Nanobody mutations against ribosomal protein uL29

The target is large ribosomal subunit protein uL29 from Nitrososphaerota: MVREVRELREKSVDELRAELDTARIELRNLIIKLSMAGQGENTASIRNLKRRIARISTILKEKELEKK

The starting nanobody, numbered sequentially along its chain: EVQLLESGGGLVQPGGSLRLSCAASGRTSSILYMGWFRQAPGKGREFVATIAWFAGTAYYGDSVKGRFTISRDNSKNTAYLQMNSLRAEDTAVYYCAAARNFFFGSSSESEYDYWGQGTQVTVSS

Computed backbone of the complex, before any changes:
């Protein structure tokens, strides 16, 4: 989303790093939990989380290159 | 389907403490965040706190930072809100909320998929 990307660009490098770490932990455990559940749940949450991680990573890289 | 059950509300004097609990049941396997919003009479819902379910990262509204602490117990599918140094302006119905989607830094109620029925907290001098 364009709005999501704009909001992410307003965050500091430290905030983005913390959120990236949080998102990666959430993703790893979500994959495990849904695999163990064996039923019912759509994988859309996994796809959305992977997409957010990619966006955070891209914006963080841009900010680090800009500053440094 | 996810059901959220709040407990722990009540009447407390200013400066007192109260602990809210929110137990999740049903298809909880995809929940990524649990948290609280509150609504005082005549006002809209205000973000209070949320916690990333697996990582344990906590986020707080400005009006409660330093006074409230959110935590969770993954084995019981339960989140807790410890409310200390309560003030009259903390009087509200407190709603537990849970989200299946990751959202960065969002305090928007529209990002939460599941809601409890609410528990009344009254701080009266």
């Amino acid at each position: 989303m364009v709005r999501e990307v704009r909001e992410l660009r307003e965050k500091s490098v430290d905030e983005l790093r913390a959120e990236l770490d949080t998102a990666r932990i959430e993703l790893r455990n979500l994959i495990i939990k849904l695999s163990m559940a064996g039923q019912g749940e759509n994988t859309a949450s996994i796809r959305n989380l992977k997409r957010r991680i990619a966006r955070i990573s891209t914006i963080l890289k841009e900010k680090e290159l800009e500053k440094k | 389907e996810v059901q959220l059950l709040e407990s722990g509300g009540g009447l407390v004097q200013p400066g007192g403490s109260l602990r809210l609990s929110c137990a999740a049941s049903g298809r909880t396997s995809s929940i990524l965040y649990m948290g609280w919003f509150r609504q005082a009479p005549g006002k809209g819902r205000e973000f209070v706190a949320t916690i990333a379910w697996f990582a344990g990262t906590a986020y707080y509204g400005d009006s409660v930072k330093g006074r409230f602490t959110i935590s969770r117990d993954n084995s019981k599918n339960t989140a807790y809100l410890q409310m200390n140094s309560l003030r009259a302006e903390d009087t509200a119905v407190y709603y537990c909320a849970a989200a299946r989607n990751f959202f960065f830094g969002s305090s928007s109620e529209s990002e939460y998929d599941y809601w409890g029925q609410g528990t009344q907290v009254t701080v009266s001098s």

All structures and effects here come from computation, not experiment.

1. Q: What does S30F/F104M do to the starting nanobody? A: It is predicted to be neutral, so the working design is unchanged. In CDR1, S30 only grazes target L30, whereas F30 packs against target L34 and N42. In CDR3, M104 keeps phenylalanine's contacts with target L8, K11, L16 and E19 but loses E15. Binder F54 also leaves target L30, so gains and losses may cancel.

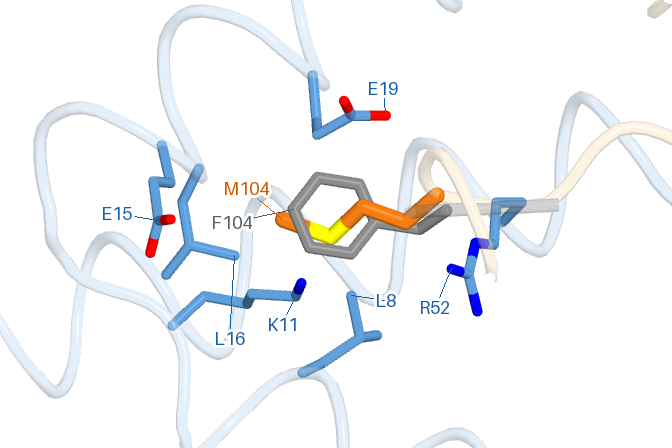
F104M near target L8, K11, L16 and E19, with the old side chain gray, the new one orange and target residues blue. Only one of the repeated predictions is pictured each time, with dashes for its possible hydrogen bonds; only those that persist from model to model count as bonds in the text.

2. Q: How does A52T/F54R, in CDR2, fare? A: It is expected to reduce affinity sharply and is discarded. Binder A52 rests against target E26, while F54 covers target E26, N29, L30 and K33. The mutant has no reliable pose. Threonine may crowd the site, or arginine may be a poor substitute for a flat ring beside a lysine.

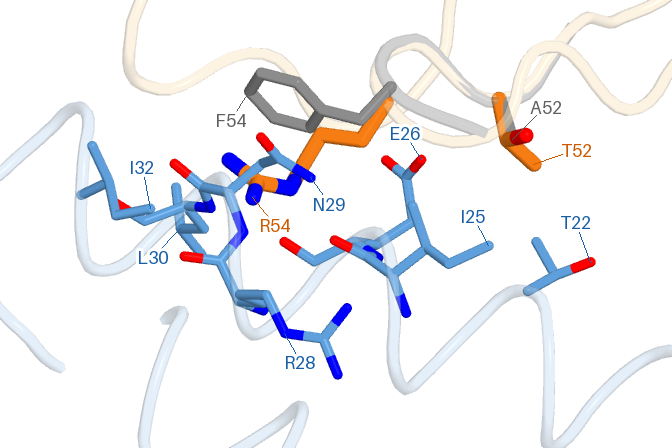
A52T/F54R laid onto the earlier pose, near target E26, N29 and L30.

3. Q: What follows from A55V/G105L? A: The pair is predicted to be strongly deleterious and is dropped. In CDR2, A55 fits against target T22 and I25 and hydrogen-bonds to E26 through its backbone; in CDR3, G105 skims target E19. No dependable pose remains, perhaps because one or both sites lack room for a branched side chain.

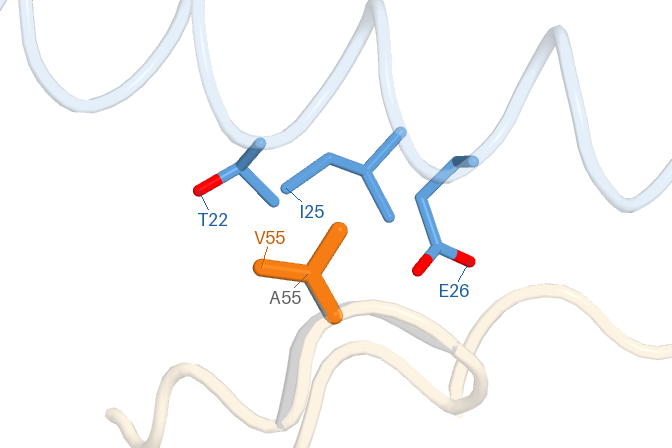
A55V laid onto the earlier pose, near target T22, I25 and E26.

4. Q: What is the effect of A52Q/F54W? A: This mutant is expected to hurt badly and is set aside. Its placement is uncertain. Tryptophan preserves aromatic character, but both mutations add bulk where the nanobody meets target E26, which suggests a tight fit.

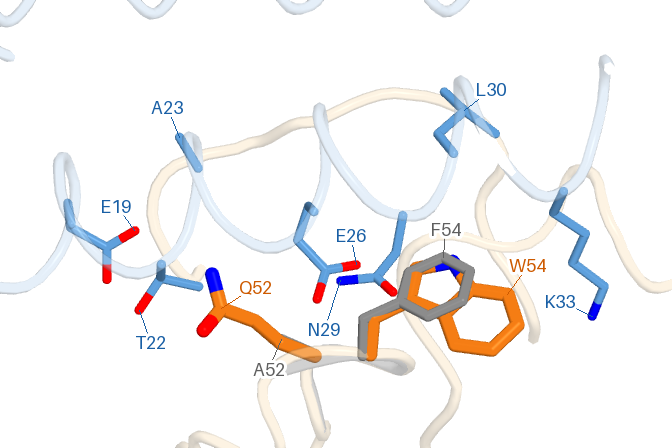
A52Q/F54W laid onto the earlier pose, near target E26, N29, L30 and K33.

5. Q: How does L32K/F103L compare? A: Reduced affinity is expected, and the working design stands. In CDR1, L32 makes a hydrophobic contact with target L30, while CDR3's F103 only brushes target R52. The mutant cannot be placed reliably; a charge next to the target leucine is a plausible cause.

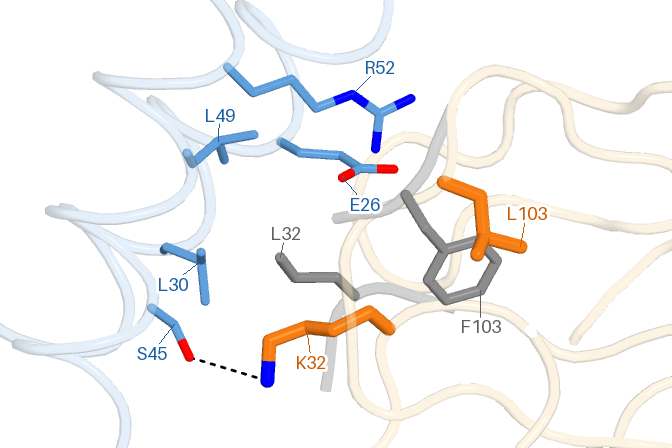
L32K/F103L near target L30, L49 and R52.

6. Q: What about L32F/A52N? A: It is predicted to be highly deleterious and is not kept. Both residues grow, one against target L30 and the other against target E26, and no convincing pose emerges. Position 32 stays hydrophobic, so crowding at either site may be responsible.

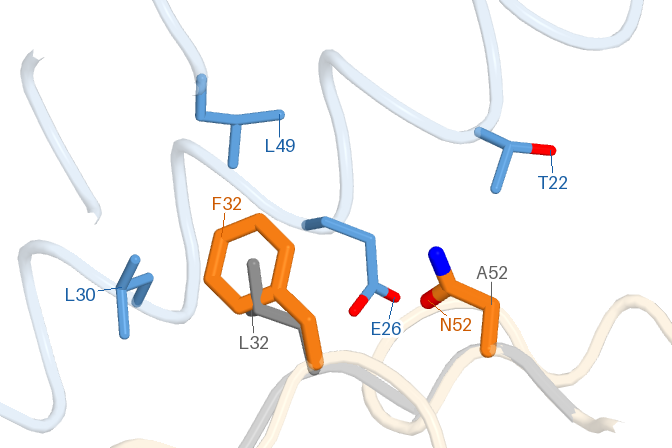
L32F/A52N laid onto the earlier pose, near target E26, L30 and L49.

7. Q: What does Y33I/Y59F/F104V, with a mutation in each CDR, do? A: It is expected to help and becomes the working design. Both tyrosines lightly touch target E19 and T22; their replacements make no steady contact. V104 keeps only target E19 from phenylalanine's broad patch. Elsewhere, binder W53 gains a backbone hydrogen bond to target E26, T57 packs against target T22, and F102 loses packing against target R52. CDR2 may sit better, though no single mutation can be credited.

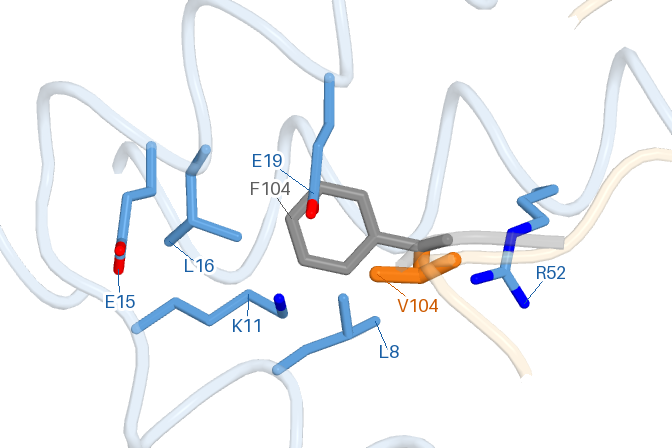
F104V near target L8, K11, L16 and E19.

8. Q: How does T57I/S108T fare? A: The pair is expected to hurt and is rejected. In CDR2, T57 hydrogen-bonds to target T22, but I57 lies against target L30, N42 and S45 in a different pose. Position 108, in CDR3, has no steady contact either way, suggesting that the lost threonine hydroxyl helps anchor the original pose.

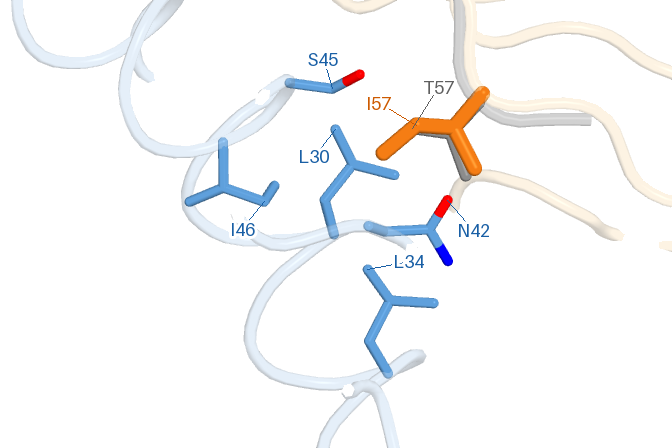
T57I with the old binder laid onto the new pose, near target L30, N42 and S45.

9. Q: What follows from L32D/F102Y? A: A large reduction in affinity is expected, so the working design stays. Binder L32 meets target L30, and CDR3's F102 packs against target T22, A23, E26 and L49. The mutant lacks a trustworthy pose. Both sites become more polar, and a carboxylate beside leucine seems especially costly.

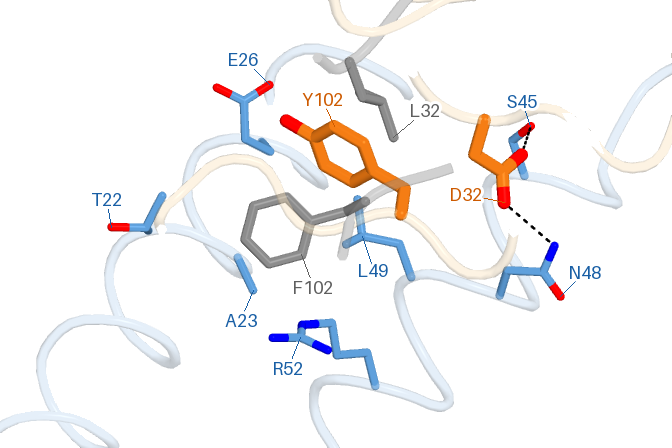
L32D/F102Y near target T22, A23, E26 and L49.

10. Q: What is the effect of F102Y/E111D, in CDR3? A: It is predicted to be neutral and is not adopted. Y102 keeps target T22, A23 and L49, loses E26 and makes a backbone hydrogen bond to R52. D111 forms a salt bridge with target R3, where glutamate has no steady contact. Tolerance of tyrosine here points to L32D as the problem in mutant 9.

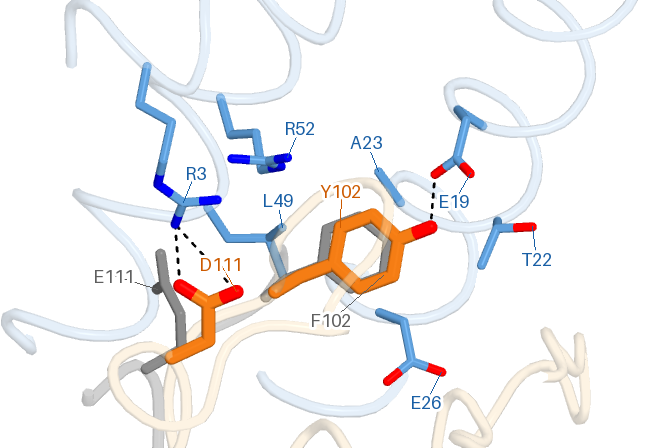
F102Y/E111D near target R3, T22, A23, L49 and R52.

11. Q: How does V104G/E111D compare? A: Predicted to be beneficial, it becomes the working design. D111 again pairs with target R3. G104 gives up valine's packing against target E19, only grazing it and R52, and binder S29 loses its packing against target K33. The salt bridge also appears in neutral mutant 10, so glycine may contribute, perhaps by letting CDR3 settle.

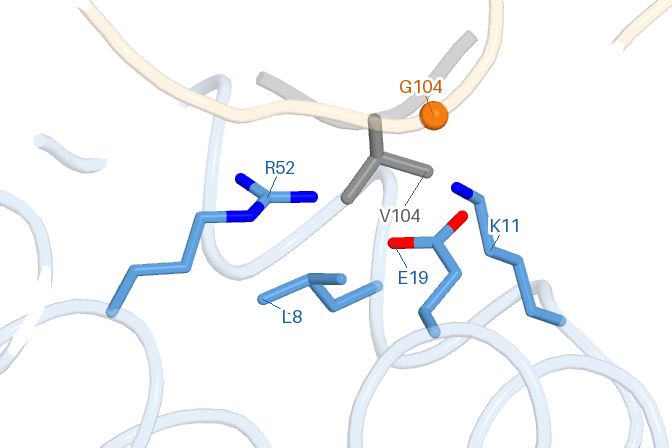
V104G near target E19 and R52.

12. Q: What about A52Y/A55Y? A: It is expected to hurt severely and is discarded. The two binder alanines sit close against target T22, I25 and E26, and with tyrosines no credible pose is found. The rings probably cannot fit without displacing CDR2.

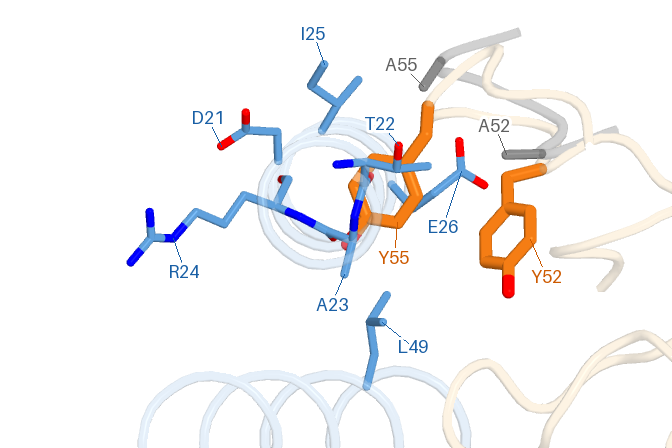
A52Y/A55Y laid onto the earlier pose, near target T22, I25 and E26.

13. Q: What does N101Q/F102Y, in CDR3, do? A: The predicted effect is neutral, leaving the working design as it is. N101 hydrogen-bonds to target N48, whereas the longer Q101 merely packs against it. Y102 gains a hydrogen bond to target E19 and trades its backbone bond to target R52 for packing. These changes may offset each other.

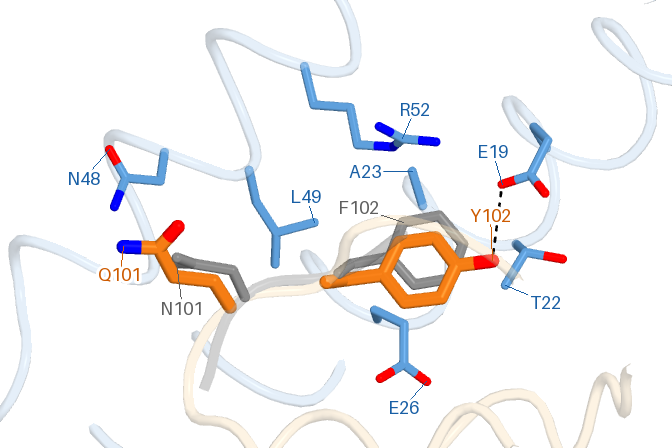
N101Q/F102Y near target E19, N48 and R52.

14. Q: How does S29D/F59Y fare? A: It is expected to enhance affinity and is carried forward. In CDR1, D29 skims target L30, K33 and L34 as serine does, plus A37 and Q39. Restored Y59 lightly touches target E19 and T22, where phenylalanine has no steady contact. Such faint contacts explain little, though attraction between aspartate and target K33 may contribute.

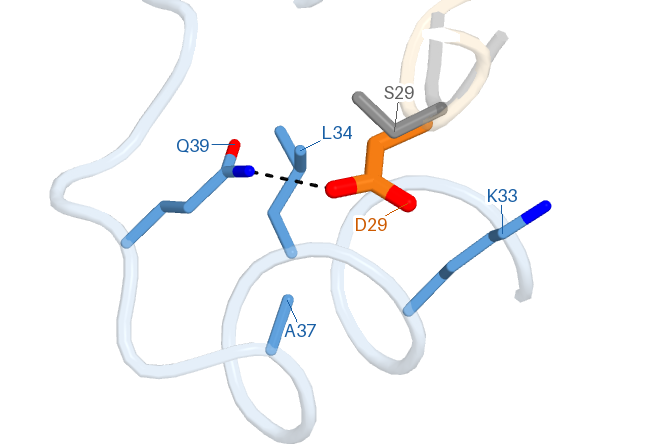
S29D near target K33, L34, A37 and Q39.

15. Q: What follows from L32I/G104F? A: The mutant is predicted to be deleterious and is dropped. Like leucine, I32 packs against target L30. F104 turns a faint contact with target E19 into packing and adds a backbone hydrogen bond to target K11. The contacts do not explain the decline; isoleucine's shape or the loss of glycine's flexibility could.

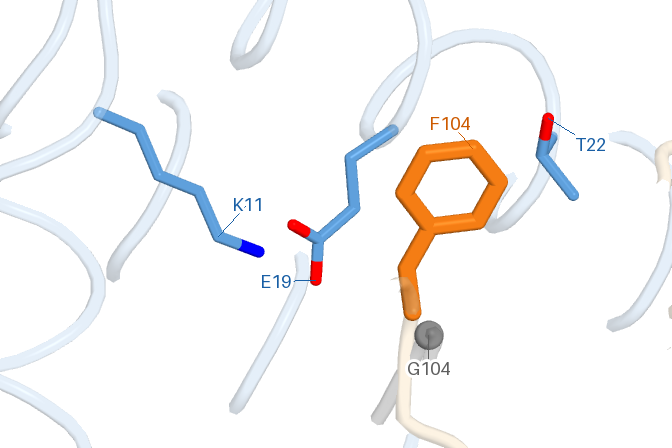
G104F near target K11, E19 and T22.

16. Q: What is the effect of F102Y/S108T? A: It is expected to help and becomes the working design. Y102 retains target T22, A23 and L49, adds packing against E26 and R52, and hydrogen-bonds to E19. T108 packs against target R3, which serine only brushes. Earlier F102Y mutants show no gain, so the benefit may depend on T108 or on the accumulated mutations.

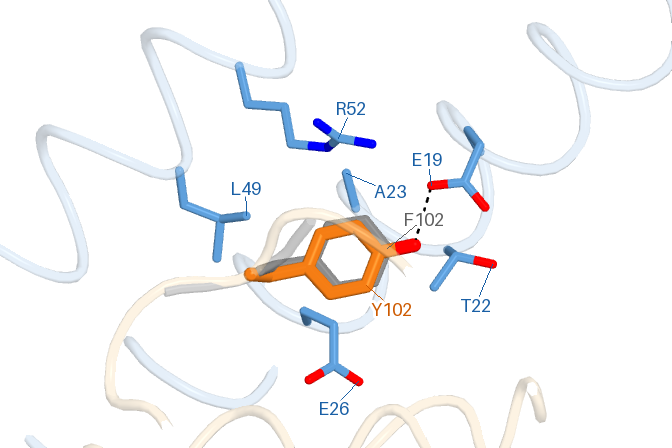
F102Y near target E19, T22, A23, E26, L49 and R52.

The best design carries S29D/Y33I/F102Y/F104G/S108T/E111D. It has a confidently modelled interface and is expected to bind far better than the starting nanobody: EVQLLESGGGLVQPGGSLRLSCAASGRTDSILIMGWFRQAPGKGREFVATIAWFAGTAYYGDSVKGRFTISRDNSKNTAYLQMNSLRAEDTAVYYCAAARNYFGGSSTESDYDYWGQGTQVTVSS

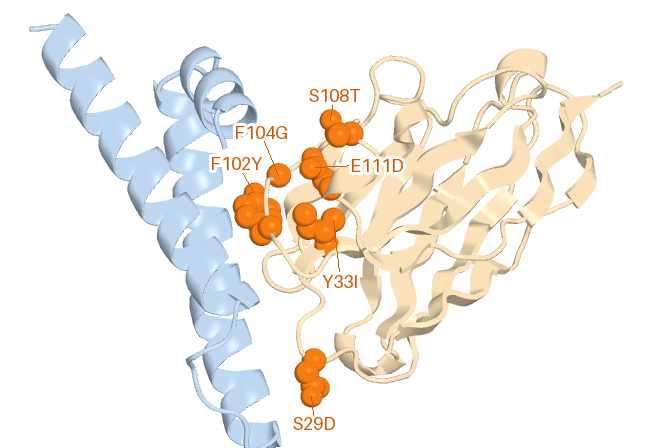
The final complex, with the target pale blue, the binder pale orange and side chains that differ from the start as orange spheres.

The predictions favor a binder whose CDR2 fits closely against the helix bearing target T22, I25 and E26. That means small alanines at binder 52 and 55, phenylalanine at 54 over target N29, L30 and K33, and backbone hydrogen bonds from 53–55 to target E26. Hydroxyls suit the polar neighbors: binder T57 bonds to target T22, and binder Y59 and Y102 to target E19.

They also favor leucine at binder 32 against target L30 and L49, an aromatic ring at 102 across target T22, A23 and L49, asparagine at 101 beside target N48, and a small residue at 104. Binder T108 and D111 meet target R3 with packing and opposite charge.

The changes to avoid, judging from mutations tested only in combination, are added bulk at binder 52, 54 or 55, a charge or altered shape at 32, and loss of the hydroxyl at 57.